# Recognition of a STAS/SEC14 Domain by a Helical Minibinder

The target is a STAS/SEC14 domain-containing protein from Verrucomicrobiota. Its site combines nonpolar helical surfaces with loops that offer tryptophans, arginines and exposed backbone.

Target sequence: MPVQIQYQPHDIYVLRFSGILKRSEFAAEQSALARQIDTGSKPRLLVILENFEGWERGADWNDLDFLISHGGKIHKIAIIAEPRWETLALAFAGAGVRRAPVNFFPPNELEQARSWLAE

Starting minibinder, 68 residues: GMTKREQALQYLRDVMRKQANFRKAYVDDNDGGGVSEEAVEQARVTSFRNILKAFIAFHDFIVDLEAQ

A model of the two together, with the target as the first chain:
Amino acid sequence: MPVQIQYQPHDIYVLRFSGILKRSEFAAEQSALARQIDTGSKPRLLVILENFEGWERGADWNDLDFLISHGGKIHKIAIIAEPRWETLALAFAGAGVRRAPVNFFPPNELEQARSWLAE
Amino acid sequence: GMTKREQALQYLRDVMRKQANFRKAYVDDNDGGGVSEEAVEQARVTSFRNILKAFIAFHDFIVDLEAQ
């Protein structure tokens, strides 16, 4: 199945996480985004939490190095997850504090999330 | 009293209210309000850090509650 971002700007970046999100896995995605940003990209993020079981216990989720160095270049963040995760996901993404708008969508609203990201 | 889940949600809602207040105080386009761009960014980092602390506590509480 083709990636549904085919009609979106070159700066659309899809992040897919399942199970327990590990700090190392998240850090690897942050590094990849940093490289894109360093080329001049202003990414729009489609973050998909699929079969999600939460965040790694005891990990350093309070490491803000990426936020400080690159986070201001992110243009928009759409989060797709089961509704039970909405509050935690919005808090983790810094909704209301980071410069980028952050919106939450349930799994059956993928098209709505894509449309919002394209605006 | 309140359940542990209700307590965690109240705590997180209070942090989210502080997020809204951060936007009103530091992000609104009110001619800058006498606060430098550097001070706004410092406040943003501090607010984000506080939100992540609340996030960790809430997440760990929910996971522990569900695992029994």
């Amino acid at each position: 199945m083709p990636v549904q971002i085919q009609y979106q700007p070159h700066d659309i970046y899809v992040l897919r996480f399942s199970g327990i999100l590990k700090r190392s896995e998240f850090a690897a995605e942050q590094s990849a985004l940093a490289r894109q940003i360093d080329t001049g990209s202003k990414p729009r993020l489609l973050v998909i939490l699929e079969n999600f079981e939460g965040w790694e216990r005891g990990a350093d989720w309070n490491d803000l190095d990426f936020l400080i160095s690159h986070g201001g270049k992110i243009h928009k963040i759409a989060i797709i997850a089961e509704p039970r995760w909405e509050t935690l996901a919005l808090a983790f993404a810094g909704a209301g504090v980071r410069r980028a708008p952050v919106n939450f969508f349930p799994p059956n609203e993928l098209e709505q999330a894509r449309s919002w990201l394209a605006e | 009293g309140m359940t542990k889940r209700e307590q965690a949600l109240q705590y997180l809602r209070d942090v989210m209210r502080k997020q809204a207040n951060f936007r009103k105080a530091y992000v609104d386009d009110n001619d800058g309000g006498g606060v430098s761009e550097e001070a706004v960014e410092q406040a943003r980092v501090t607010s984000f850090r506080n939100i992540l602390k609340a996030f960790i506590a809430f997440h760990d509480f929910i996971v522990d509650l569900e695992a029994q």

Helix 2 of the binder supplies most of the starting interface, laying F48, I51, L52 and F55 against a target surface that includes L88, A91, F92 and V97. Binder acids on either side pair with target R57 and R99, while helix 1 makes lighter contact.

Every structure and binding effect described here is computed, not measured. Each mutant is made from the running best, initially the starting design, and compared with it.

## 1. R49K/F55Y

With R49K/F55Y, both in helix 2, predicted affinity decreases sharply. Originally, binder R49 rests on target L64, and binder F55 sits among target W55, L88, A91 and F92. The mutant cannot be placed reliably, so its contacts are unknown. A hydroxyl may be costly in those nonpolar surroundings, but this pair does not separate the two mutations.

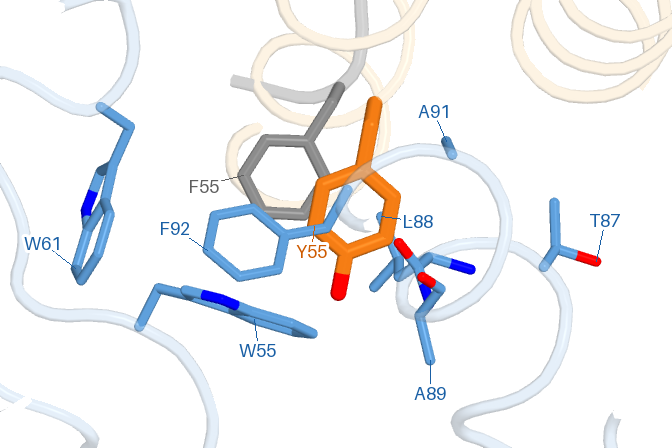
F55Y laid onto the earlier pose, with the old side chain gray, the new one orange, and target residues including W55, L88 and F92 blue. Dashes in these pictures mark polar contacts in a single prediction; the text follows the consensus of the predictions, so the two can differ.

## 2. Q19T/E41Y

Q19T/E41Y comes out far behind in the prediction. In the starting binder, Q19 of helix 1 hydrogen-bonds to the backbone of target A95, and E41 of helix 2 forms a salt bridge with target R99. Threonine has less reach and tyrosine lacks the charge, so either loss could matter, though no dependable pose is available to check.

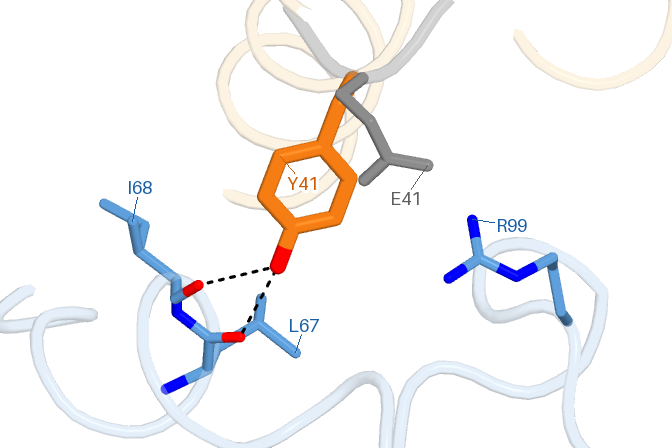
E41Y beside target L67, I68 and R99.

## 3. I51M

The helix 2 mutation I51M is computed to be strongly unfavorable. Isoleucine fits against target A91 and V97, whereas the methionine mutant finds no trustworthy binding position. Both side chains are hydrophobic, which suggests that isoleucine's compact, branched shape matters here.

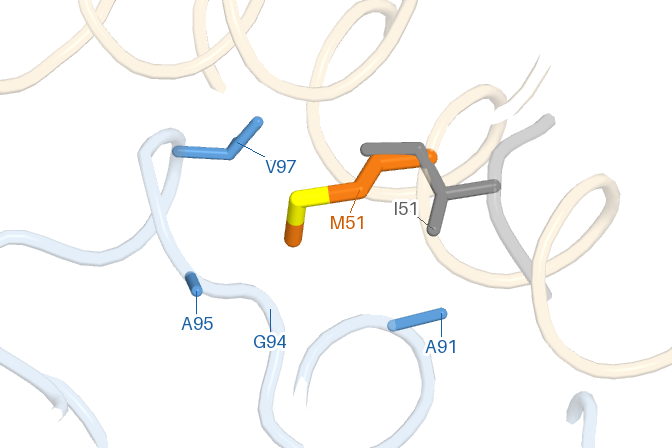
I51M superimposed on the earlier pose, with target A91, G94, A95 and V97.

## 4. H59Y

The modelled interface improves greatly with H59Y in helix 2, and this mutant becomes the running best. Histidine contacts target W55 and L88 and hydrogen-bonds to the W55 backbone. Tyrosine preserves all of this and extends to target G54 and R57, so its larger ring probably covers the loop better.

Helix 1 contacts shift too. Binder R5 gains a hydrogen bond to the target R84 backbone, and binder L9 meets target T87 and L88, while binder Q19, F22 and, in helix 2, F58 give up contacts.

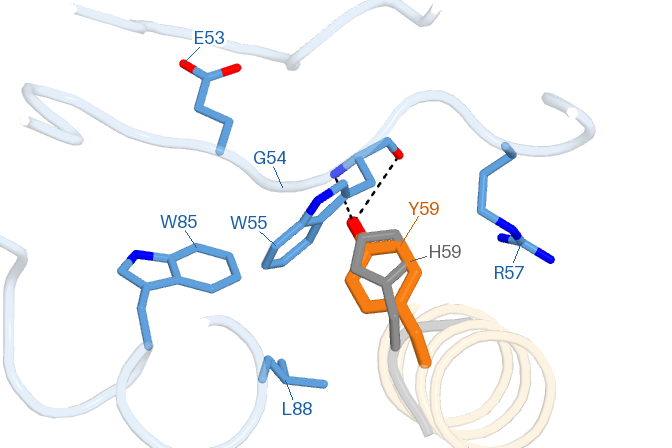
H59Y among target G54, W55, R57 and L88.

## 5. R13Q

R13Q, in helix 1, leaves predicted affinity essentially unchanged and is not carried forward. Arginine and glutamine each lie against target T87 and hydrogen-bond to it, so the positive charge appears dispensable.

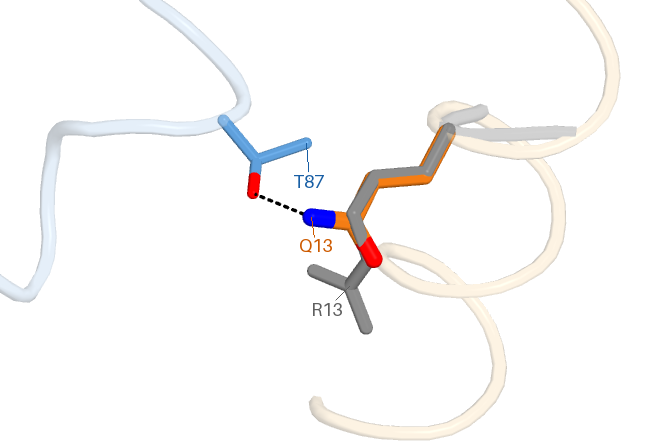
R13Q next to target T87.

## 6. R23K/F55Y

R23K/F55Y is expected to reduce affinity greatly. In helix 1, R23 only grazes target G96 and V97, and lysine makes no lasting contact. Binder Y55 retains target L88 and A91 but trades W55 and F92 for T87, while binder R5 and L9 lose their holds. The lost aromatic packing is a plausible cause, although F55Y again has a companion mutation.

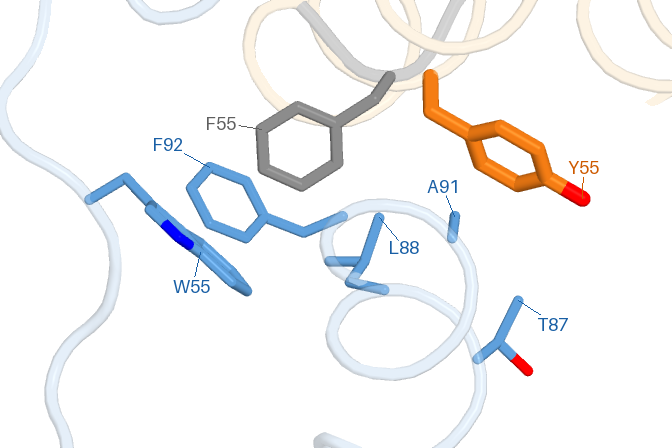
F55Y with target W55, T87, L88, A91 and F92.

## 7. I51L

Predicted affinity decreases steeply with I51L. Leucine still touches target A91 but meets G94 in place of V97, and binder R44 and S47 also lose interactions with that valine. Simply moving the side chain's branch point seems enough to unsettle the fit between helix 2 and this loop.

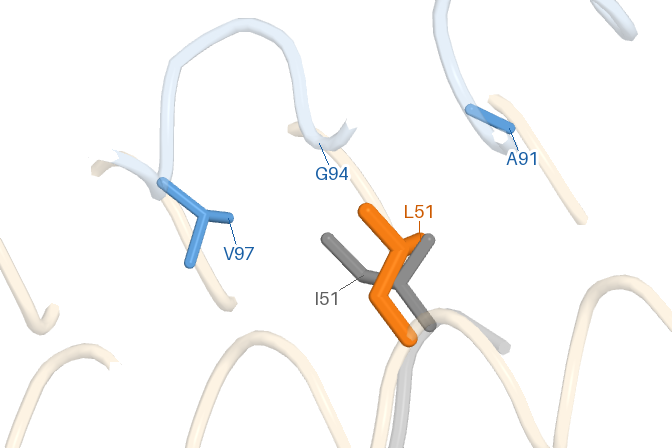
I51L near target A91, G94 and V97.

## 8. L9H

The modelled interface deteriorates markedly with L9H in helix 1. Leucine spans target T87 and L88; histidine keeps only T87, and the hydrogen bond from binder R5 to target R84 disappears. A flat, polar ring is probably a poor partner for the target's leucine.

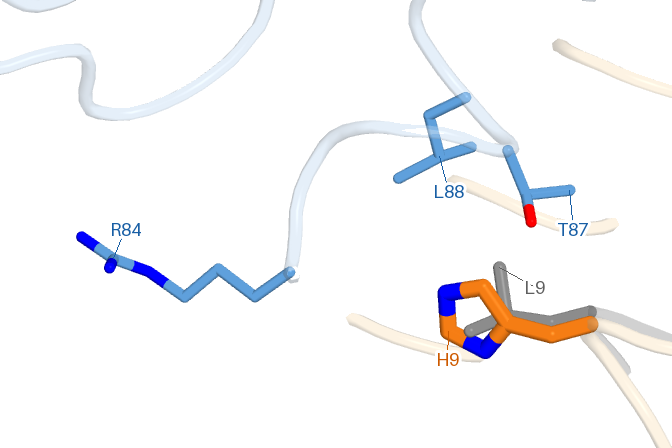
L9H alongside target R84, T87 and L88.

## 9. L12Y/Q19L

The helix 1 pair L12Y/Q19L is computed to be highly unfavorable. Binder L12 contacts target T87 and A91, but tyrosine reaches only T87. Position 19 remains at the fringe, near target V97. Binder F58 gains target L88 as R5 and L9 disengage, which could reflect a bulky ring displacing helix 1, though neither mutation is tested alone.

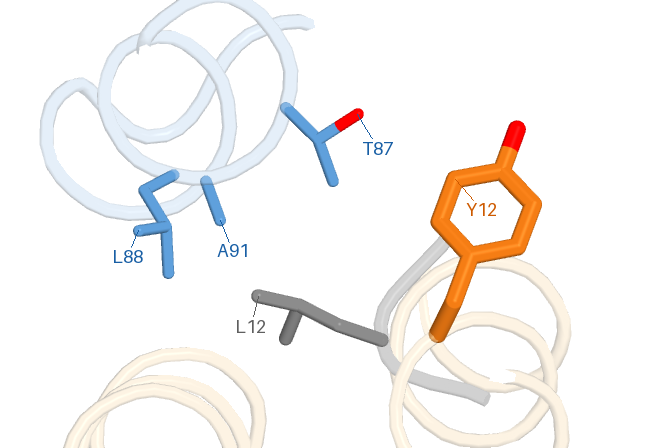
L12Y with target T87, L88 and A91.

## 10. A20L/D29A

A20L/D29A, both in helix 1, comes out ahead in the prediction and becomes the running best. Where A20 merely brushes target G96 and V97, leucine settles onto G96, whose lack of a side chain leaves the backbone accessible. Binder position 29 has no persistent target contact in either form, and binder R44 lets go of target V97. The new packing may explain the gain, but alanine could also help by stabilizing the helix.

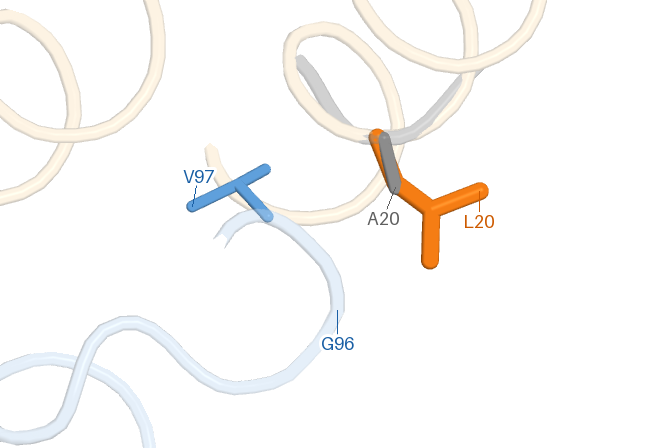
A20L beside target G96 and V97.

## 11. R23E

R23E brings a large decrease in predicted affinity. In the running best, this helix 1 arginine leans on target V97, which glutamate scarcely reaches. Contacts rearrange along the helix: binder R13 and M16 gain target L88, while binder R5 loses target R84 and binder L9 loses target T87. A carboxylate on a shorter stalk probably suits the valine less than arginine's aliphatic stem does.

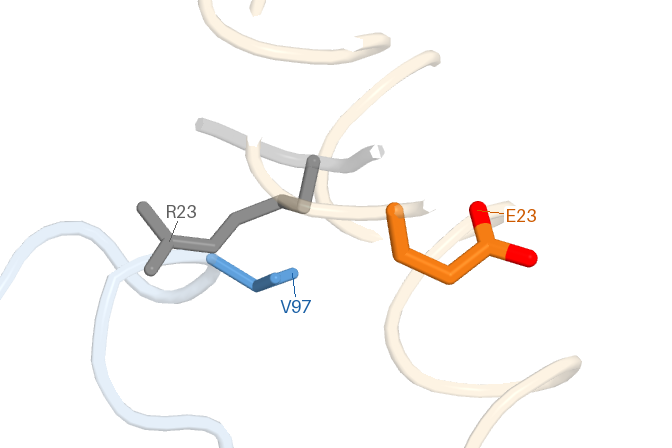
R23E near target V97, with the old binder laid onto the new pose.

## 12. M16L/I56W

With M16L/I56W, the modelled interface deteriorates severely. In helix 1, M16 reaches target L90 and A91, whereas the shorter leucine has no stable partner. In helix 2, tryptophan keeps isoleucine's contact with target W61 and adds W55 and F92, yet binder V45, L52 and E66 each lose an interaction. Either lost reach or added bulk could be responsible.

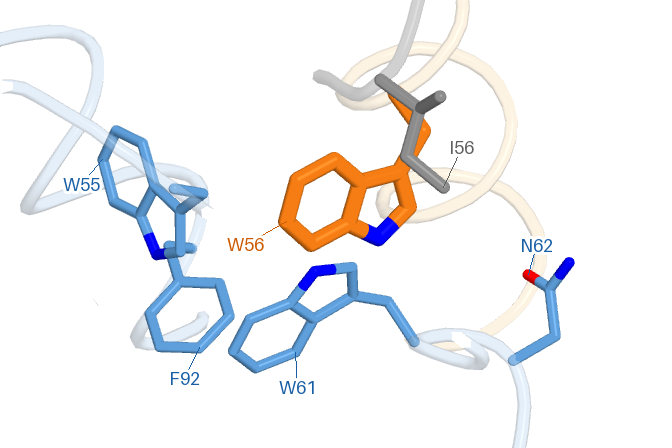
I56W among target W55, W61, N62 and F92.

## 13. R49K

On its own, R49K is computed to be about neutral, and the running best keeps arginine. Both residues lie against target L64, presumably through their aliphatic stems. This points toward F55Y as the liability in the first mutant, although the background sequence differs.

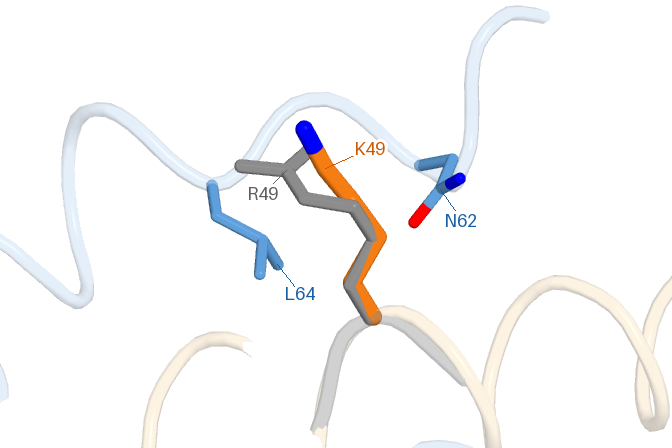
R49K with target N62 and L64.

## 14. I51W

I51W falls far behind in the prediction. Tryptophan maintains contact with target A91 and V97 and adds a hydrogen bond to the A91 backbone. However, binder R23 and S47 part from target V97, and binder R5 loses its bond to target R84. The large ring may hold its neighbors away, consistent with the shape requirement suggested by methionine and leucine.

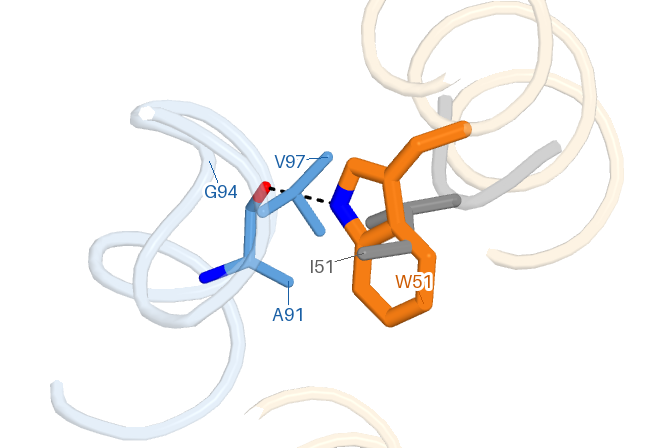
I51W beside target A91, G94 and V97.

## 15. Y59W

Y59W is expected to reduce affinity substantially. Tryptophan retains the backbone hydrogen bond to target W55 and gains target E53 and W85, but leaves R57. Binder R44 regains target V97, while the R5 bond to target R84 and the L9 contact with target L88 vanish. Since histidine also trails tyrosine, the fit of the ring appears more important than sheer size.

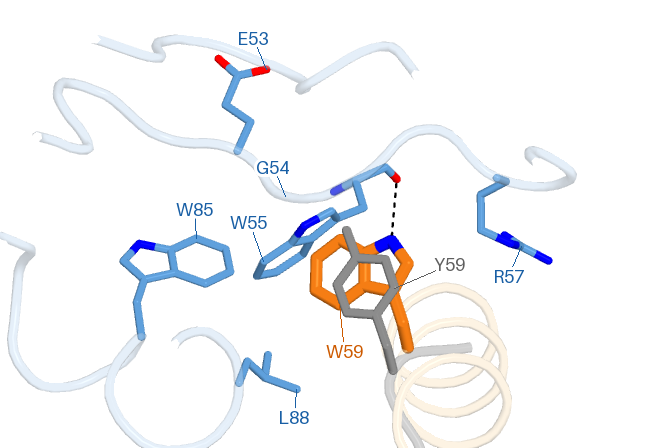
Y59W with target E53, G54, W55, R57, W85 and L88.

## 16. F48Y

F48Y, in helix 2, comes out level in the prediction and is not retained. Both rings nestle against target L67, A93, G94, V97 and R98. Tyrosine exchanges target L64 for F92 and hydrogen-bonds to the backbone of F92, A93 and G94. Those bonds may just repay the cost of stripping water from the hydroxyl.

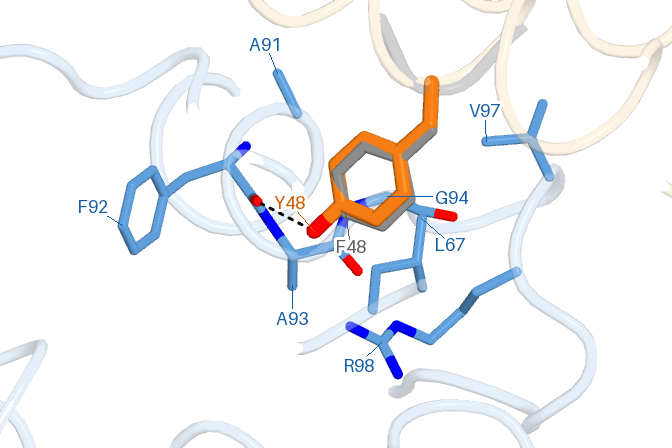
F48Y amid target L67, F92, A93, G94, V97 and R98.

## 17. R49N/V63E

Predicted affinity decreases with the helix 2 pair R49N/V63E. Asparagine preserves the contact with target L64. Binder V63 rests on target R57, but glutamate only skims it despite the complementary charge. Binder R44 and I56 gain packing, while R5 and E66 lose polar links to target R84. The weaker hold on these arginines may matter, but each mutation's share is unresolved.

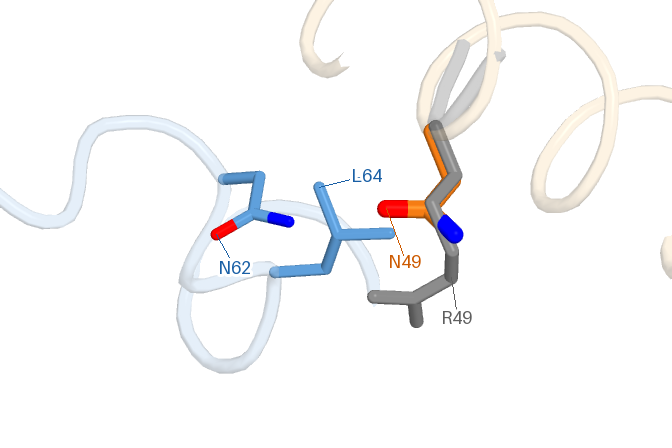
R49N next to target N62 and L64.

## 18. L9V/L52Y

L9V/L52Y is computed to be very unfavorable. In helix 1, the smaller valine keeps target T87 but loses L88, as histidine does. In helix 2, tyrosine retains leucine's contacts with target N62, L64 and F92, adding W61 and a hydrogen bond to the F92 backbone. Nearby, binder F55 loses target A91. A gap at position 9, crowding at 52, or both could outweigh the additions.

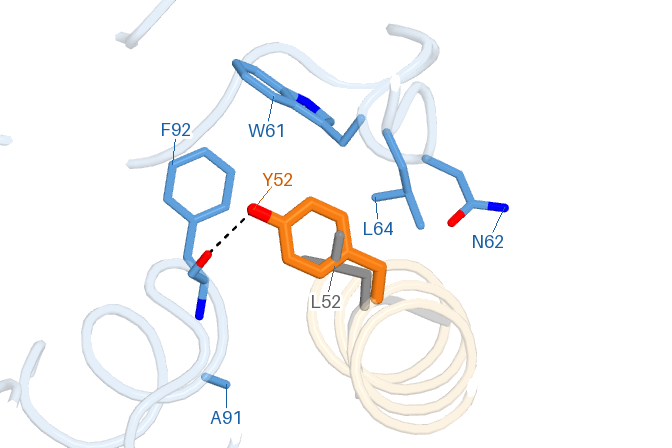
L52Y among target W61, N62, L64, A91 and F92.

## 19. R23V

R23V is expected to enhance affinity and gives the new running best. Like arginine, valine contacts target V97 from helix 1. Binder R44 recovers its packing and backbone hydrogen bond there, and binder F48 gains target F92. Set against the glutamate result, this suggests that a small, uncharged side chain lets the loop seat more closely.

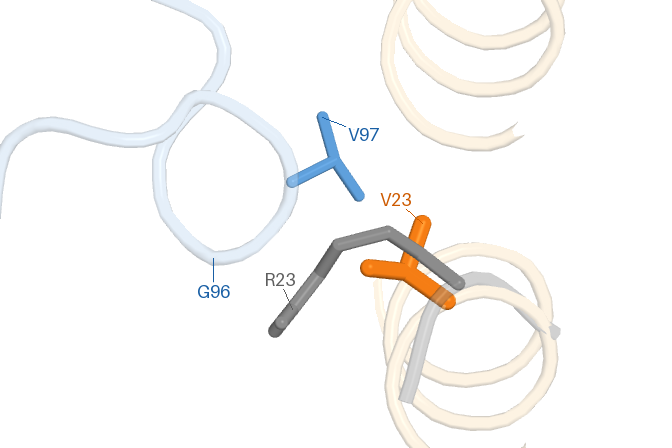
R23V beside target G96 and V97.

## The final design

The best design overall carries A20L/R23V/D29A/H59Y. It comes out far ahead of the start in the prediction, and its interface is modelled with confidence.

Final sequence: GMTKREQALQYLRDVMRKQLNFVKAYVDANDGGGVSEEAVEQARVTSFRNILKAFIAFYDFIVDLEAQ

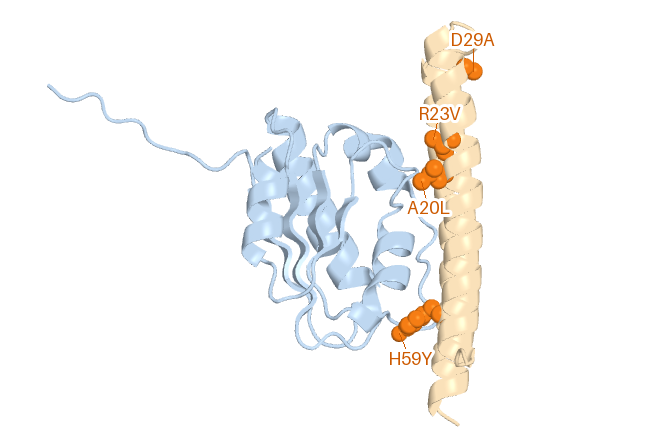
The whole final complex, with the target pale blue, the binder pale orange and side chains that differ from the start as orange spheres.

## What this target wants from a binder

The predictions favor a closely fitted hydrophobic face on binder helix 2. Position 51 calls for isoleucine against target A91 and V97, and position 59 for tyrosine along the target W55 loop. Position 48 accepts phenylalanine or tyrosine, and 49 arginine or lysine. Binder L52, F55 and I56 complete this face and are best retained, although their replacements appear only in double mutants. Around it, binder E41 pairs with target R99, binder D60 and D64 with target R57, and binder E66 with target R84.

On helix 1, the favored arrangement sets nonpolar L9, L12 and M16 against the target helix from T87 to A91, with arginine or glutamine at 13 bonding to target T87. Binder L20 and V23 cover target G96 and V97, though the benefit of L20 cannot be separated from that of A29.

The predictions argue against reshaping binder position 51, or placing histidine at 9, glutamate at 23, tryptophan at 59 and probably tyrosine at 55. Larger rings deserve particular caution, because their new local contacts often come with losses elsewhere in the modelled interface.